Researcher: The target is a NifU family protein from Saccharopolyspora: MGDRLDDAALEQRLALLDQLLEQVEQSPGPATRAALEAVRLLTGVYGEALARVLRHVPADVLEDFRSDELLRHLLVLHGLDPDSVVDRVQRAVAELTARLEPEGVQVRLLGVADGTARLRVAAAGCGCGRSAEAVQQAITETVLALAPELDQVRVELEQRTEPAAAPIPVDAVLSRVRSAR

The starting nanobody, numbered sequentially along its chain, is: EVQLVESGGGLVQPGGSLRLSCAASGRTLFIYRMGWYRQAPGKGRELVAGINLDDGSTGYADSVKGRFTISRDNAKNTLYLQMNSLRPEDTAVYYCAFLGPSLSLSESPLEYYWGQGTLVTVSS

Predicted complex (target, then binder):
Amino acid sequence: MGDRLDDAALEQRLALLDQLLEQVEQSPGPATRAALEAVRLLTGVYGEALARVLRHVPADVLEDFRSDELLRHLLVLHGLDPDSVVDRVQRAVAELTARLEPEGVQVRLLGVADGTARLRVAAAGCGCGRSAEAVQQAITETVLALAPELDQVRVELEQRTEPAAAPIPVDAVLSRVRSAR
Amino acid sequence: EVQLVESGGGLVQPGGSLRLSCAASGRTLFIYRMGWYRQAPGKGRELVAGINLDDGSTGYADSVKGRFTISRDNAKNTLYLQMNSLRPEDTAVYYCAFLGPSLSLSESPLEYYWGQGTLVTVSS
């Protein structure tokens, strides 16, 4: 109880835990199912304890928690990370803008709703470097890497005229499922 | 680390059926979403069907509703996609994907784990 873990010891313990859980899963049967369920239940109890602690912390303290890698991983594991999907998609847009700016391609976030991120791409008159499909694929991969809980990334291609009024997306795969647990 | 292997792709005539399988190995504890994605030639990757493991709920892209069914076999740690009434526009590489947390603090807290894909061609 009195021992604290430094970062190296913590990483070692997490690596060992990952290996042991993998080994348990390789031996299917009722004992394995019971052991994995016990781990799920124990983890869930500690997750609820963390959630109750967070009710009593101000927002600036919570932001400090996110700067600690262990705490950030635990917040994400338990669905308590306040870093919104919108914020993560906006970071993806910043990365795409930096990567695509030399080709005259601009990326803009239109919104995030029902598991779908909607983006608009404006090619500033350059049609010589990349196909529209290659740009769409780069955008989708970058957004999903930073916001992996999204069901879909919709990319609207803007010519140099009026932007099309996009309908509200109704293809919300998994939209009936609330992930706020 | 989770490893995913898809199978069951192939050439099929329009109106036909295929069943895709995804066998998972490695540490699958804490995976909370599984899904099938597809990527047609020259298109982006899109979600086709997904299942949430916490409540078993499923969801489908509008283009496949009523024709495709996602399911899992917990005992075999396998995800399935039953594809009926196939159309030429269903031609794509189909990928199995699992979403869950990483236990490595040097990596992103959430990871998608992808298979290598299985090709489905719908053509007469």
């Amino acid at each position: 109880m009195g021992d604290r873990l430094d970062d190296a010891a913590l990483e070692q313990r997490l690596a060992l835990l990952d290996q042991l859980l993998e080994q348990v899963e390789q031996s299917p049967g009722p004992a394995t199912r019971a052991a994995l369920e016990a781990v799920r239940l124990l983890t869930g109890v500690y997750g609820e304890a963390l959630a109750r602690v967070l009710r009593h912390v101000p927002a600036d303290v919570l932001e400090d928690f996110r700067s600690d890698e262990l705490l950030r991983h635990l917040l994400v594991l338990h669905g308590l990370d306040p870093d919104s999907v919108v914020d993560r998609v906006q970071r993806a847009v910043a990365e795409l803008t930096a990567r695509l700016e030399p080709e005259g391609v601009q990326v803009r976030l239109l919104g995030v709703a029902d598991g779908t991120a909607r983006l608009r791409v404006a090619a500033a008159g350059c049609g010589c470097g990349r196909s529209a499909e290659a740009v769409q694929q780069a955008i989708t991969e970058t957004v999903l890497a930073l916001a992996p809980e999204l069901d879909q990334v919709r990319v609207e291609l803007e010519q140099r005229t009026e932007p099309a009024a996009a309908p509200i997306p109704v293809d919300a795969v998994l939209s009936r499922v609330r992930s706020a647990r | 680390e989770v490893q995913l292997v898809e199978s069951g792709g192939g050439l099929v005539q329009p109106g036909g059926s295929l069943r895709l399988s995804c066998a998972a190995s490695g540490r699958t504890l804490f995976i909370y979403r599984m899904g099938w994605y597809r990527q047609a030639p020259g298109k982006g990757r899109e979600l086709v069907a997904g299942i949430n493991l916490d409540d078993g709920s499923t969801g489908y892209a509008d283009s496949v509703k009523g024709r495709f069914t996602i399911s899992r076999d917990n005992a075999k740690n396998t995800l399935y996609l039953q594809m009926n009434s196939l159309r030429p526009e269903d031609t794509a590489v189909y990928y199995c994907a699992f979403l869950g947390p990483s236990l490595s603090l040097s990596e992103s807290p959430l990871e998608y784990y992808w298979g290598q894909g299985t090709l489905v061609t719908v053509s007469s």

Modeller: All the structures and binding effects here are computed, not measured.

Researcher: What happens with G26L, L29I, S57T and L110P?

Modeller: The calculation strongly disfavors them and finds no reliable binding pose. In the starting design, binder Leu29 in CDR1 rests against target Leu21, Val39 and Arg40, while Leu110 in CDR3 meets target Val76 and Pro148. Reshaping both hydrophobic contacts may be too much. Binder Gly26 and Ser57 contribute little contact.

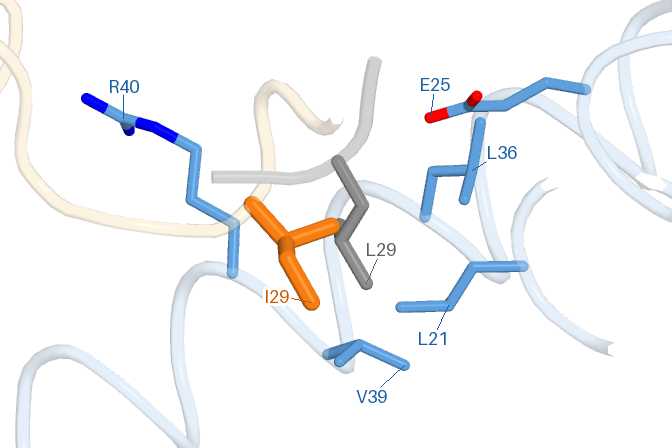
L29I near target Leu21, Val39 and Arg40, with the old side chain gray, the new one orange and target residues blue. Dashes in these pictures mark polar contacts in a single prediction; only those that persist from model to model count as bonds in the text.

Researcher: How about G26N, T28V, P101I and L105A?

Modeller: This set is heavily disfavored, with no dependable pose. Binder Leu105 in CDR3 nestles among target Leu10, Glu11, Leu14, Glu69, Leu70 and His73, a space alanine would probably underfill. Valine also lacks the hydroxyl that binder Thr28 offers target Glu25, and P101I alters a contact with target Leu77.

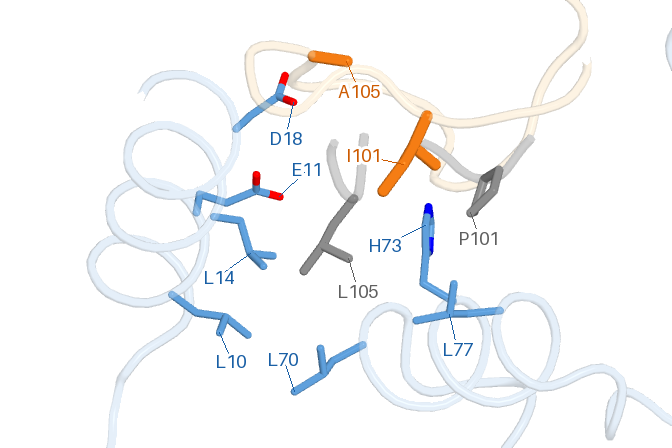
L105A and P101I, laid onto the earlier pose, near target Leu14, His73 and Leu77.

Researcher: And R27D, D55I, S57I and S108H?

Modeller: They are strongly disfavored, and the binder's placement becomes uncertain. Its Arg27 forms a salt bridge with target Asp18 and lies against Leu21 and Glu22, so aspartate would plausibly be repelled. The other mutated positions start with little or no contact.

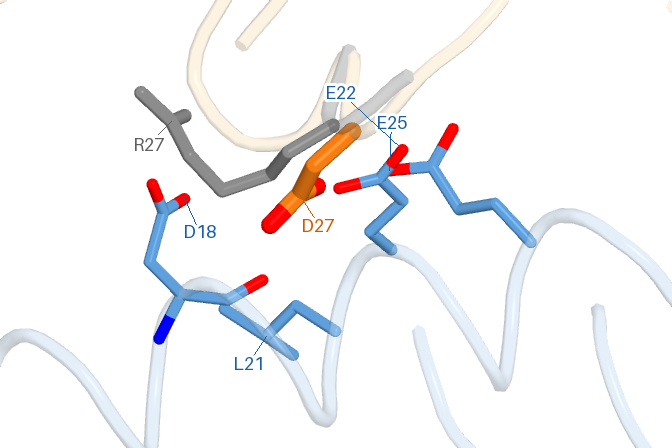
R27D, laid onto the earlier pose, near target Asp18 and Glu22.

Researcher: What do I51K, L99E, L103W and L105T do?

Modeller: The calculation disfavors them by a wide margin, leaving no trustworthy pose. Binder Leu99 normally meets target Pro148, and Leu103 meets target Leu17 and Asp18. Glutamate brings negative charge toward an acidic loop, tryptophan adds bulk, and threonine makes position 105 smaller and more polar. Any could contribute.

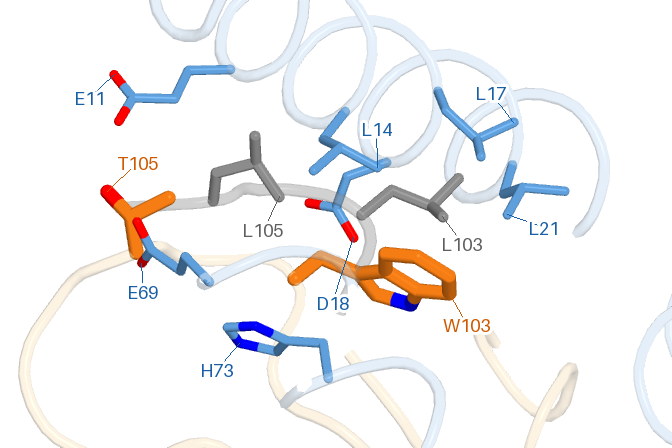
L105T and L103W near target Leu14, Leu17, Asp18 and His73.

Researcher: What about G50E, S57L, L103H and L105Y?

Modeller: These are sharply disfavored, again without a credible pose. Binder positions 50 and 57 start with no steady contact. Polar rings replace both CDR3 leucines and may fit poorly against the target's helices.

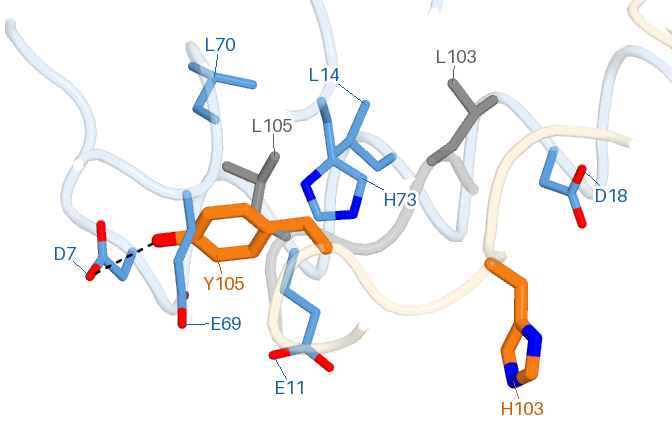
L105Y and L103H near target Leu14, Asp18 and His73.

Researcher: How does the design with G50D, G59S, L103V and L110N fare?

Modeller: It is disfavored, and the pose shifts. Binder Ser59 gains a hydrogen bond to the backbone of target Asp151, which Asp50 grazes. But Val103 no longer reaches target Leu17, and Asn110 loses target Pro148 and only brushes Val76. The lost hydrophobic contact probably outweighs the new bond.

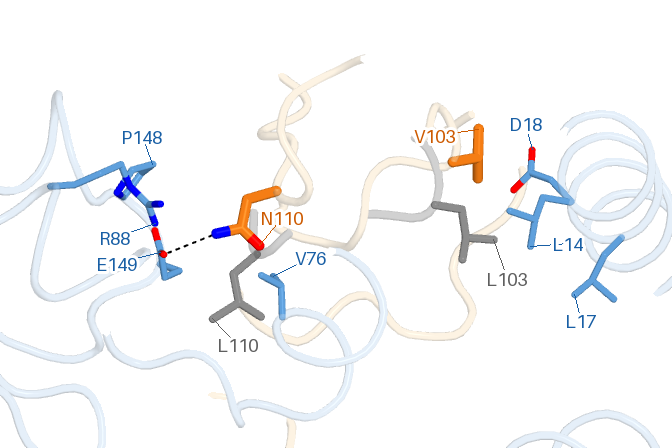
L110N and L103V near target Leu17, Asp18, Val76 and Pro148.

Researcher: Take R27S, L29Y, L105I and Y112M.

Modeller: That combination is strongly disfavored and has no reliable pose. Serine cannot keep binder Arg27's salt bridge, tyrosine enlarges position 29, and isoleucine branches closer to the backbone than Leu105 does, perhaps spoiling its fit. Binder Tyr112 starts with only a faint contact, to target Leu144.

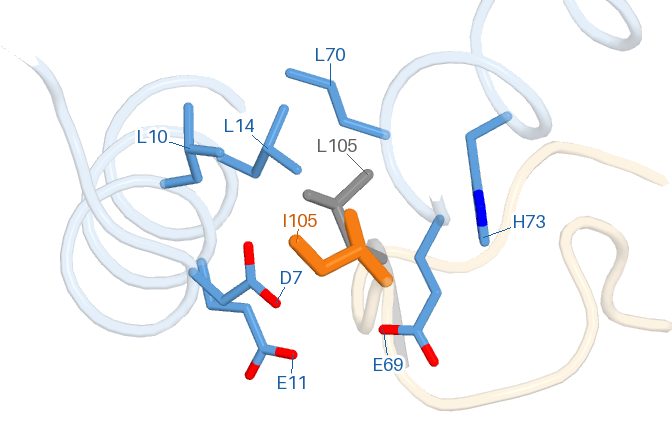
L105I near target Leu10, Leu14, Leu70 and His73.

Researcher: What comes of R33Y, L103I, P109H and L110F?

Modeller: The calculation disfavors them. Binder Tyr33 lies against target Pro148 and Glu149 and bonds to the Pro148 backbone, but gives up Arg33's salt bridge with target Asp151. In the shifted pose, Ile103 trades target Leu17 for Leu14, and Phe110 trades target Pro148 for Ser84 and Arg88. Binder His109 and Glu107 lose their hold on target His73. The new contacts apparently fail to compensate.

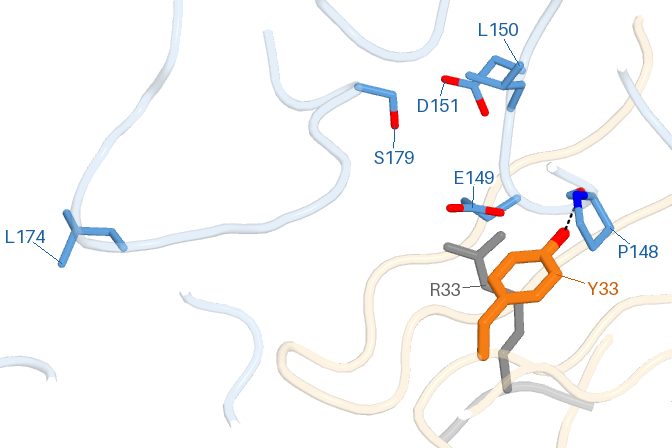
R33Y near target Pro148, Glu149 and Asp151.

Researcher: And L29F, G50Y, L105M and L110S?

Modeller: They are heavily disfavored, with no convincing placement. The binder's leucines at 29, 105 and 110 all contact the target, and they become bulkier, more flexible and smaller, respectively. The effects cannot be separated.

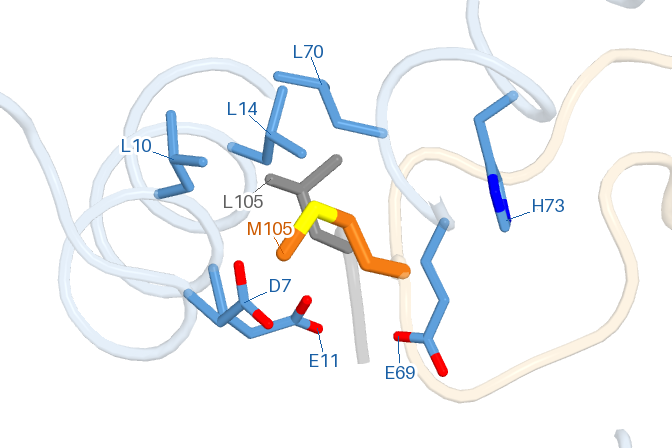
L105M near target Leu10, Leu14, Leu70 and His73.

Researcher: How do F30Y, S104F, L105F and Y112V compare?

Modeller: They are strongly disfavored despite several new contacts. Binder Tyr30 hydrogen-bonds to target Thr43, Phe104 meets target Ala15 and Asp18, and Val112 reaches target Pro148. However, the pose moves, binder Phe105 loses target His73, and Glu107 loses its backbone bond to that histidine. I suspect the adjacent phenylalanines seat CDR3 less well.

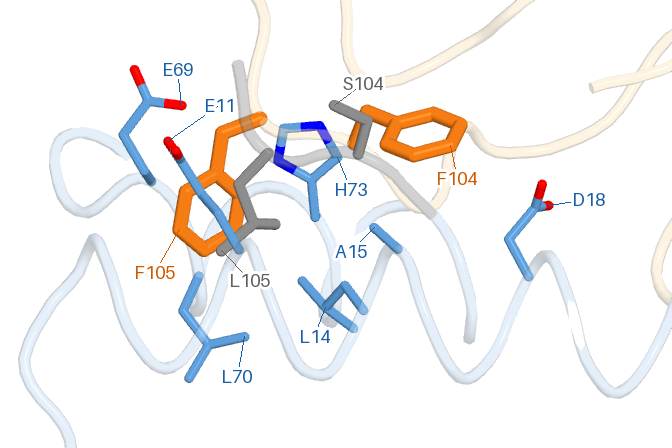
L105F and S104F near target Leu14, Ala15, Asp18 and His73.

Researcher: What about L29Y, P101L, L105V and S108F?

Modeller: The calculation weighs heavily against them and settles on no firm pose. Tyrosine may crowd binder Leu29's site, while valine may fall short in Leu105's. The starting sequence is still the working design.

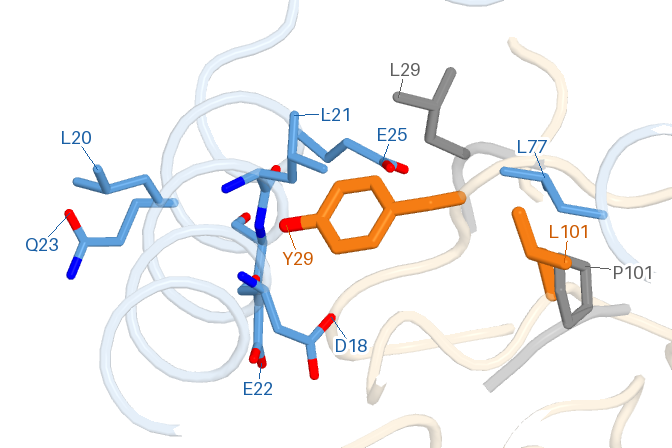
L29Y and P101L, laid onto the earlier pose, near target Leu21, Glu25 and Leu77.

Researcher: What happens with L99R, P101F, S102R and S104R?

Modeller: These are favored by the calculation, and all are carried into the working design. Binder Arg99 exchanges leucine's contact with target Pro148 for one with Leu144 and hydrogen bonds to the backbone of Leu150 and Asp151. Phe101 covers target Val76 as well as Leu77. Arg104 meets target Ala15 and forms a salt bridge with Glu11, keeping the backbone bond to His73, which Arg102 merely skims.

The pose shifts, costing binder Leu105 its packing against target Glu11 and Pro109 its contact with target Arg72. Positive charge and a broader hydrophobic side chain plausibly suit this surface, though no single mutation can take the credit.

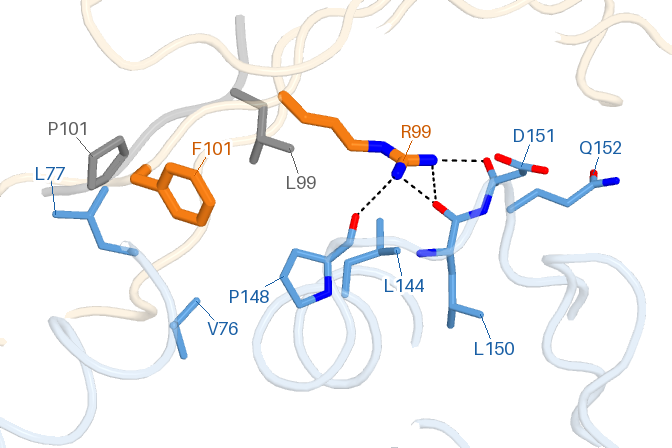
L99R and P101F near target Val76, Leu77, Leu144, Leu150 and Asp151.

Researcher: On that design, what do R27L, F30V, R102E and R104K do?

Modeller: They are strongly disfavored, and the pose becomes unreliable. Leucine removes binder Arg27's salt bridge to target Asp18, and glutamate reverses the charge at 102, both probably unhelpful against an acidic target. Lysine keeps the charge at 104, while valine shortens binder Phe30, which here only grazes target Leu21, Thr43 and Leu77.

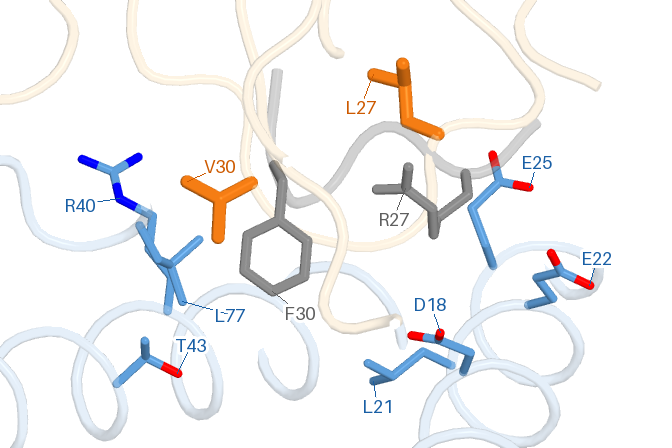
R27L and F30V near target Asp18, Leu21, Thr43 and Leu77.

Researcher: And L29I, F101L, L105M and E107R?

Modeller: The calculation disfavors these by a large margin. As the pose shifts, binder Leu101 loses target Val76, and Met105 loses target Leu70 and His73 while gaining Glu69. Ile29 keeps its predecessor's contacts and adds target Arg40, and position 107 has no steady partner either way. The poorer CDR3 fit seems the likelier cause.

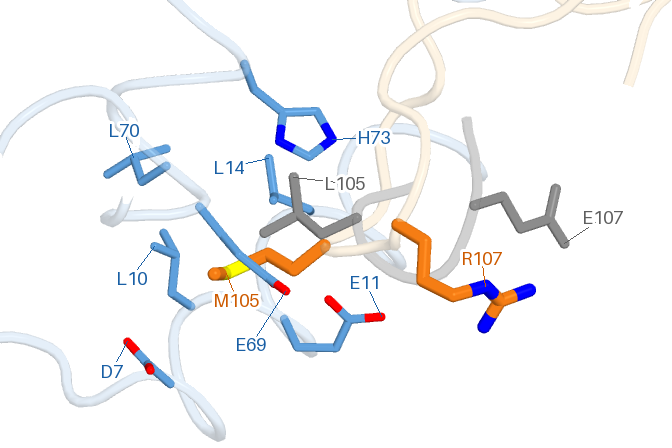
L105M and E107R near target Leu14, Glu69, Leu70 and His73.

Researcher: How about R99L, R102P, R104S and P109Y?

Modeller: That design is disfavored. Binder Leu99 returns to target Pro148 without arginine's hydrogen bonds, Ser104 loses the salt bridge to target Glu11, and Pro102 has no steady contact. Tyr109 trades target Ala145 for Arg72. In the altered pose, binder Arg33 and Arg45 gain hydrogen bonds, but Leu29 loses target Leu36 and Phe101 loses target Val76. Losing Arg99's bonds is one plausible cost.

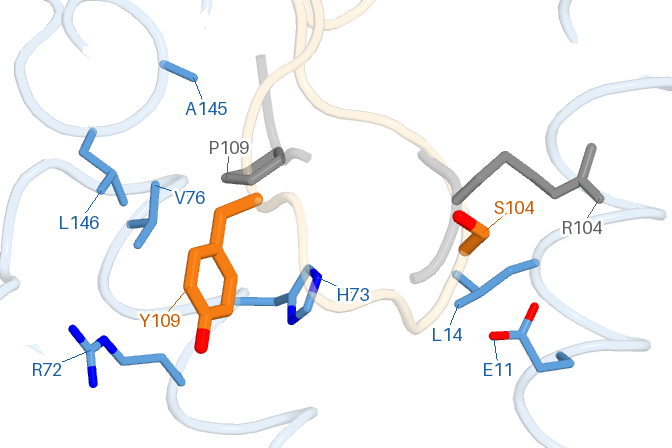
P109Y and R104S near target Glu11, Arg72, His73 and Val76.

Researcher: What about F30M, L110R, Y112Q and Y113S?

Modeller: They are sharply disfavored. The pose moves, and binder Arg110 meets target Pro148 instead of Leu144 and Ala145. Gln112 also loses target Leu144, while Met30 and Ser113 have no steady contact. Binder Arg102 gains a backbone bond to target His73, but that apparently cannot offset the lost hydrophobic packing.

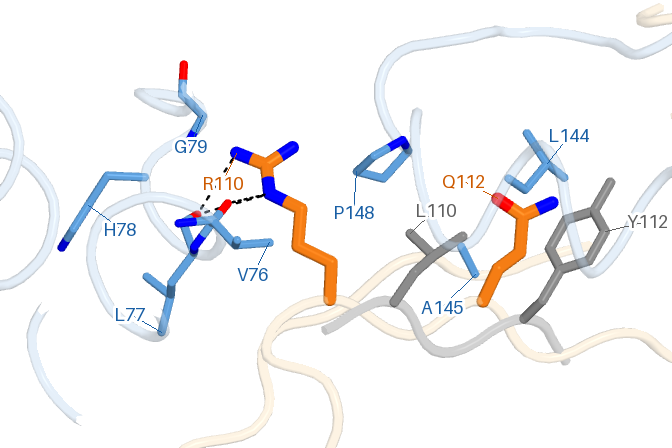
L110R and Y112Q near target Leu144, Ala145 and Pro148.

Researcher: And R102T, R104S, S108P and E111K?

Modeller: The calculation favors this set, which becomes the working design. Binder Ser104 replaces the salt bridge to target Glu11 with a hydrogen bond and keeps its backbone bond to His73, so arginine is evidently dispensable there. Thr102 and Pro108 only brush target His73, and Lys111 brushes target Pro148.

With the shift in pose, binder Arg99 gains packing against target Asp151, Pro109 against target Arg72, and Leu110 against target Glu149. Proline may stiffen CDR3, and lysine may suit the acidic surroundings, but the mutated residues' own contacts hardly explain the gain.

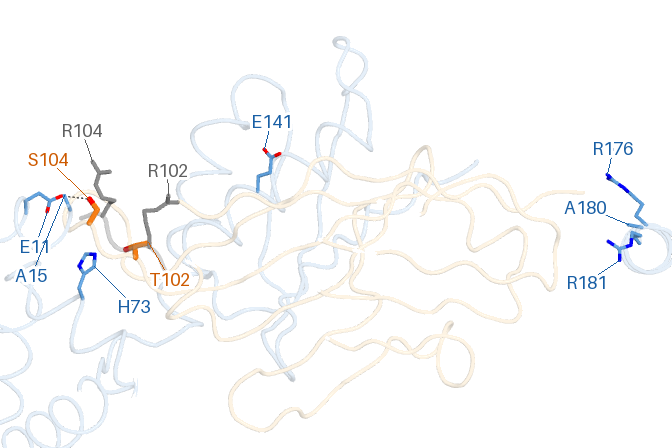
R104S and R102T near target Glu11, Ala15 and His73.

Researcher: Which design is best overall?

Modeller: That one, which is strongly favored over the start and has a confidently predicted interface. It carries L99R, P101F, S102T, S108P and E111K, with Ser104 restored: EVQLVESGGGLVQPGGSLRLSCAASGRTLFIYRMGWYRQAPGKGRELVAGINLDDGSTGYADSVKGRFTISRDNAKNTLYLQMNSLRPEDTAVYYCAFRGFTLSLSEPPLKYYWGQGTLVTVSS

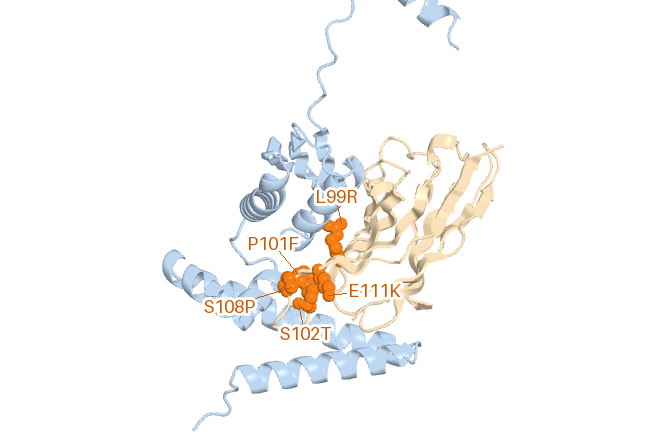
The whole final complex, with the target pale blue, the binder pale orange and side chains that differ from the start as orange spheres.

Researcher: What does this target want from a binder?

Modeller: The predictions favor well-fitted hydrophobic side chains against its helices, with positive charges and hydrogen bonds at its acidic residues. In CDR1, that means Arg27 for target Asp18, Thr28 for Glu25, Leu29 for Leu21 and Val39, Phe30 for Thr43, and Arg33 for Asp151.

In CDR3, they favor Leu105 among target Leu14, Leu70 and His73, Leu103 against Leu17, and Phe101 across Val76 and Leu77. Binder Pro109 lies along target Arg72, His73 and Val76, while Ser104 and Glu107 hold His73 through backbone bonds. The target's loop from Pro148 to Asp151 takes hydrogen bonds and a salt bridge from binder Arg99, plus packing from Leu110 and Tyr112. Framework Tyr37, Leu47 and Trp114 extend the interface over target Asp151, Gln152 and Leu144.

The predictions argue against removing Arg27's charge or replacing the binder's leucines at 29, 103, 105 and 110, even with similar residues. Every design that does so is disfavored, although each carries other mutations too, so those preferences remain inferences.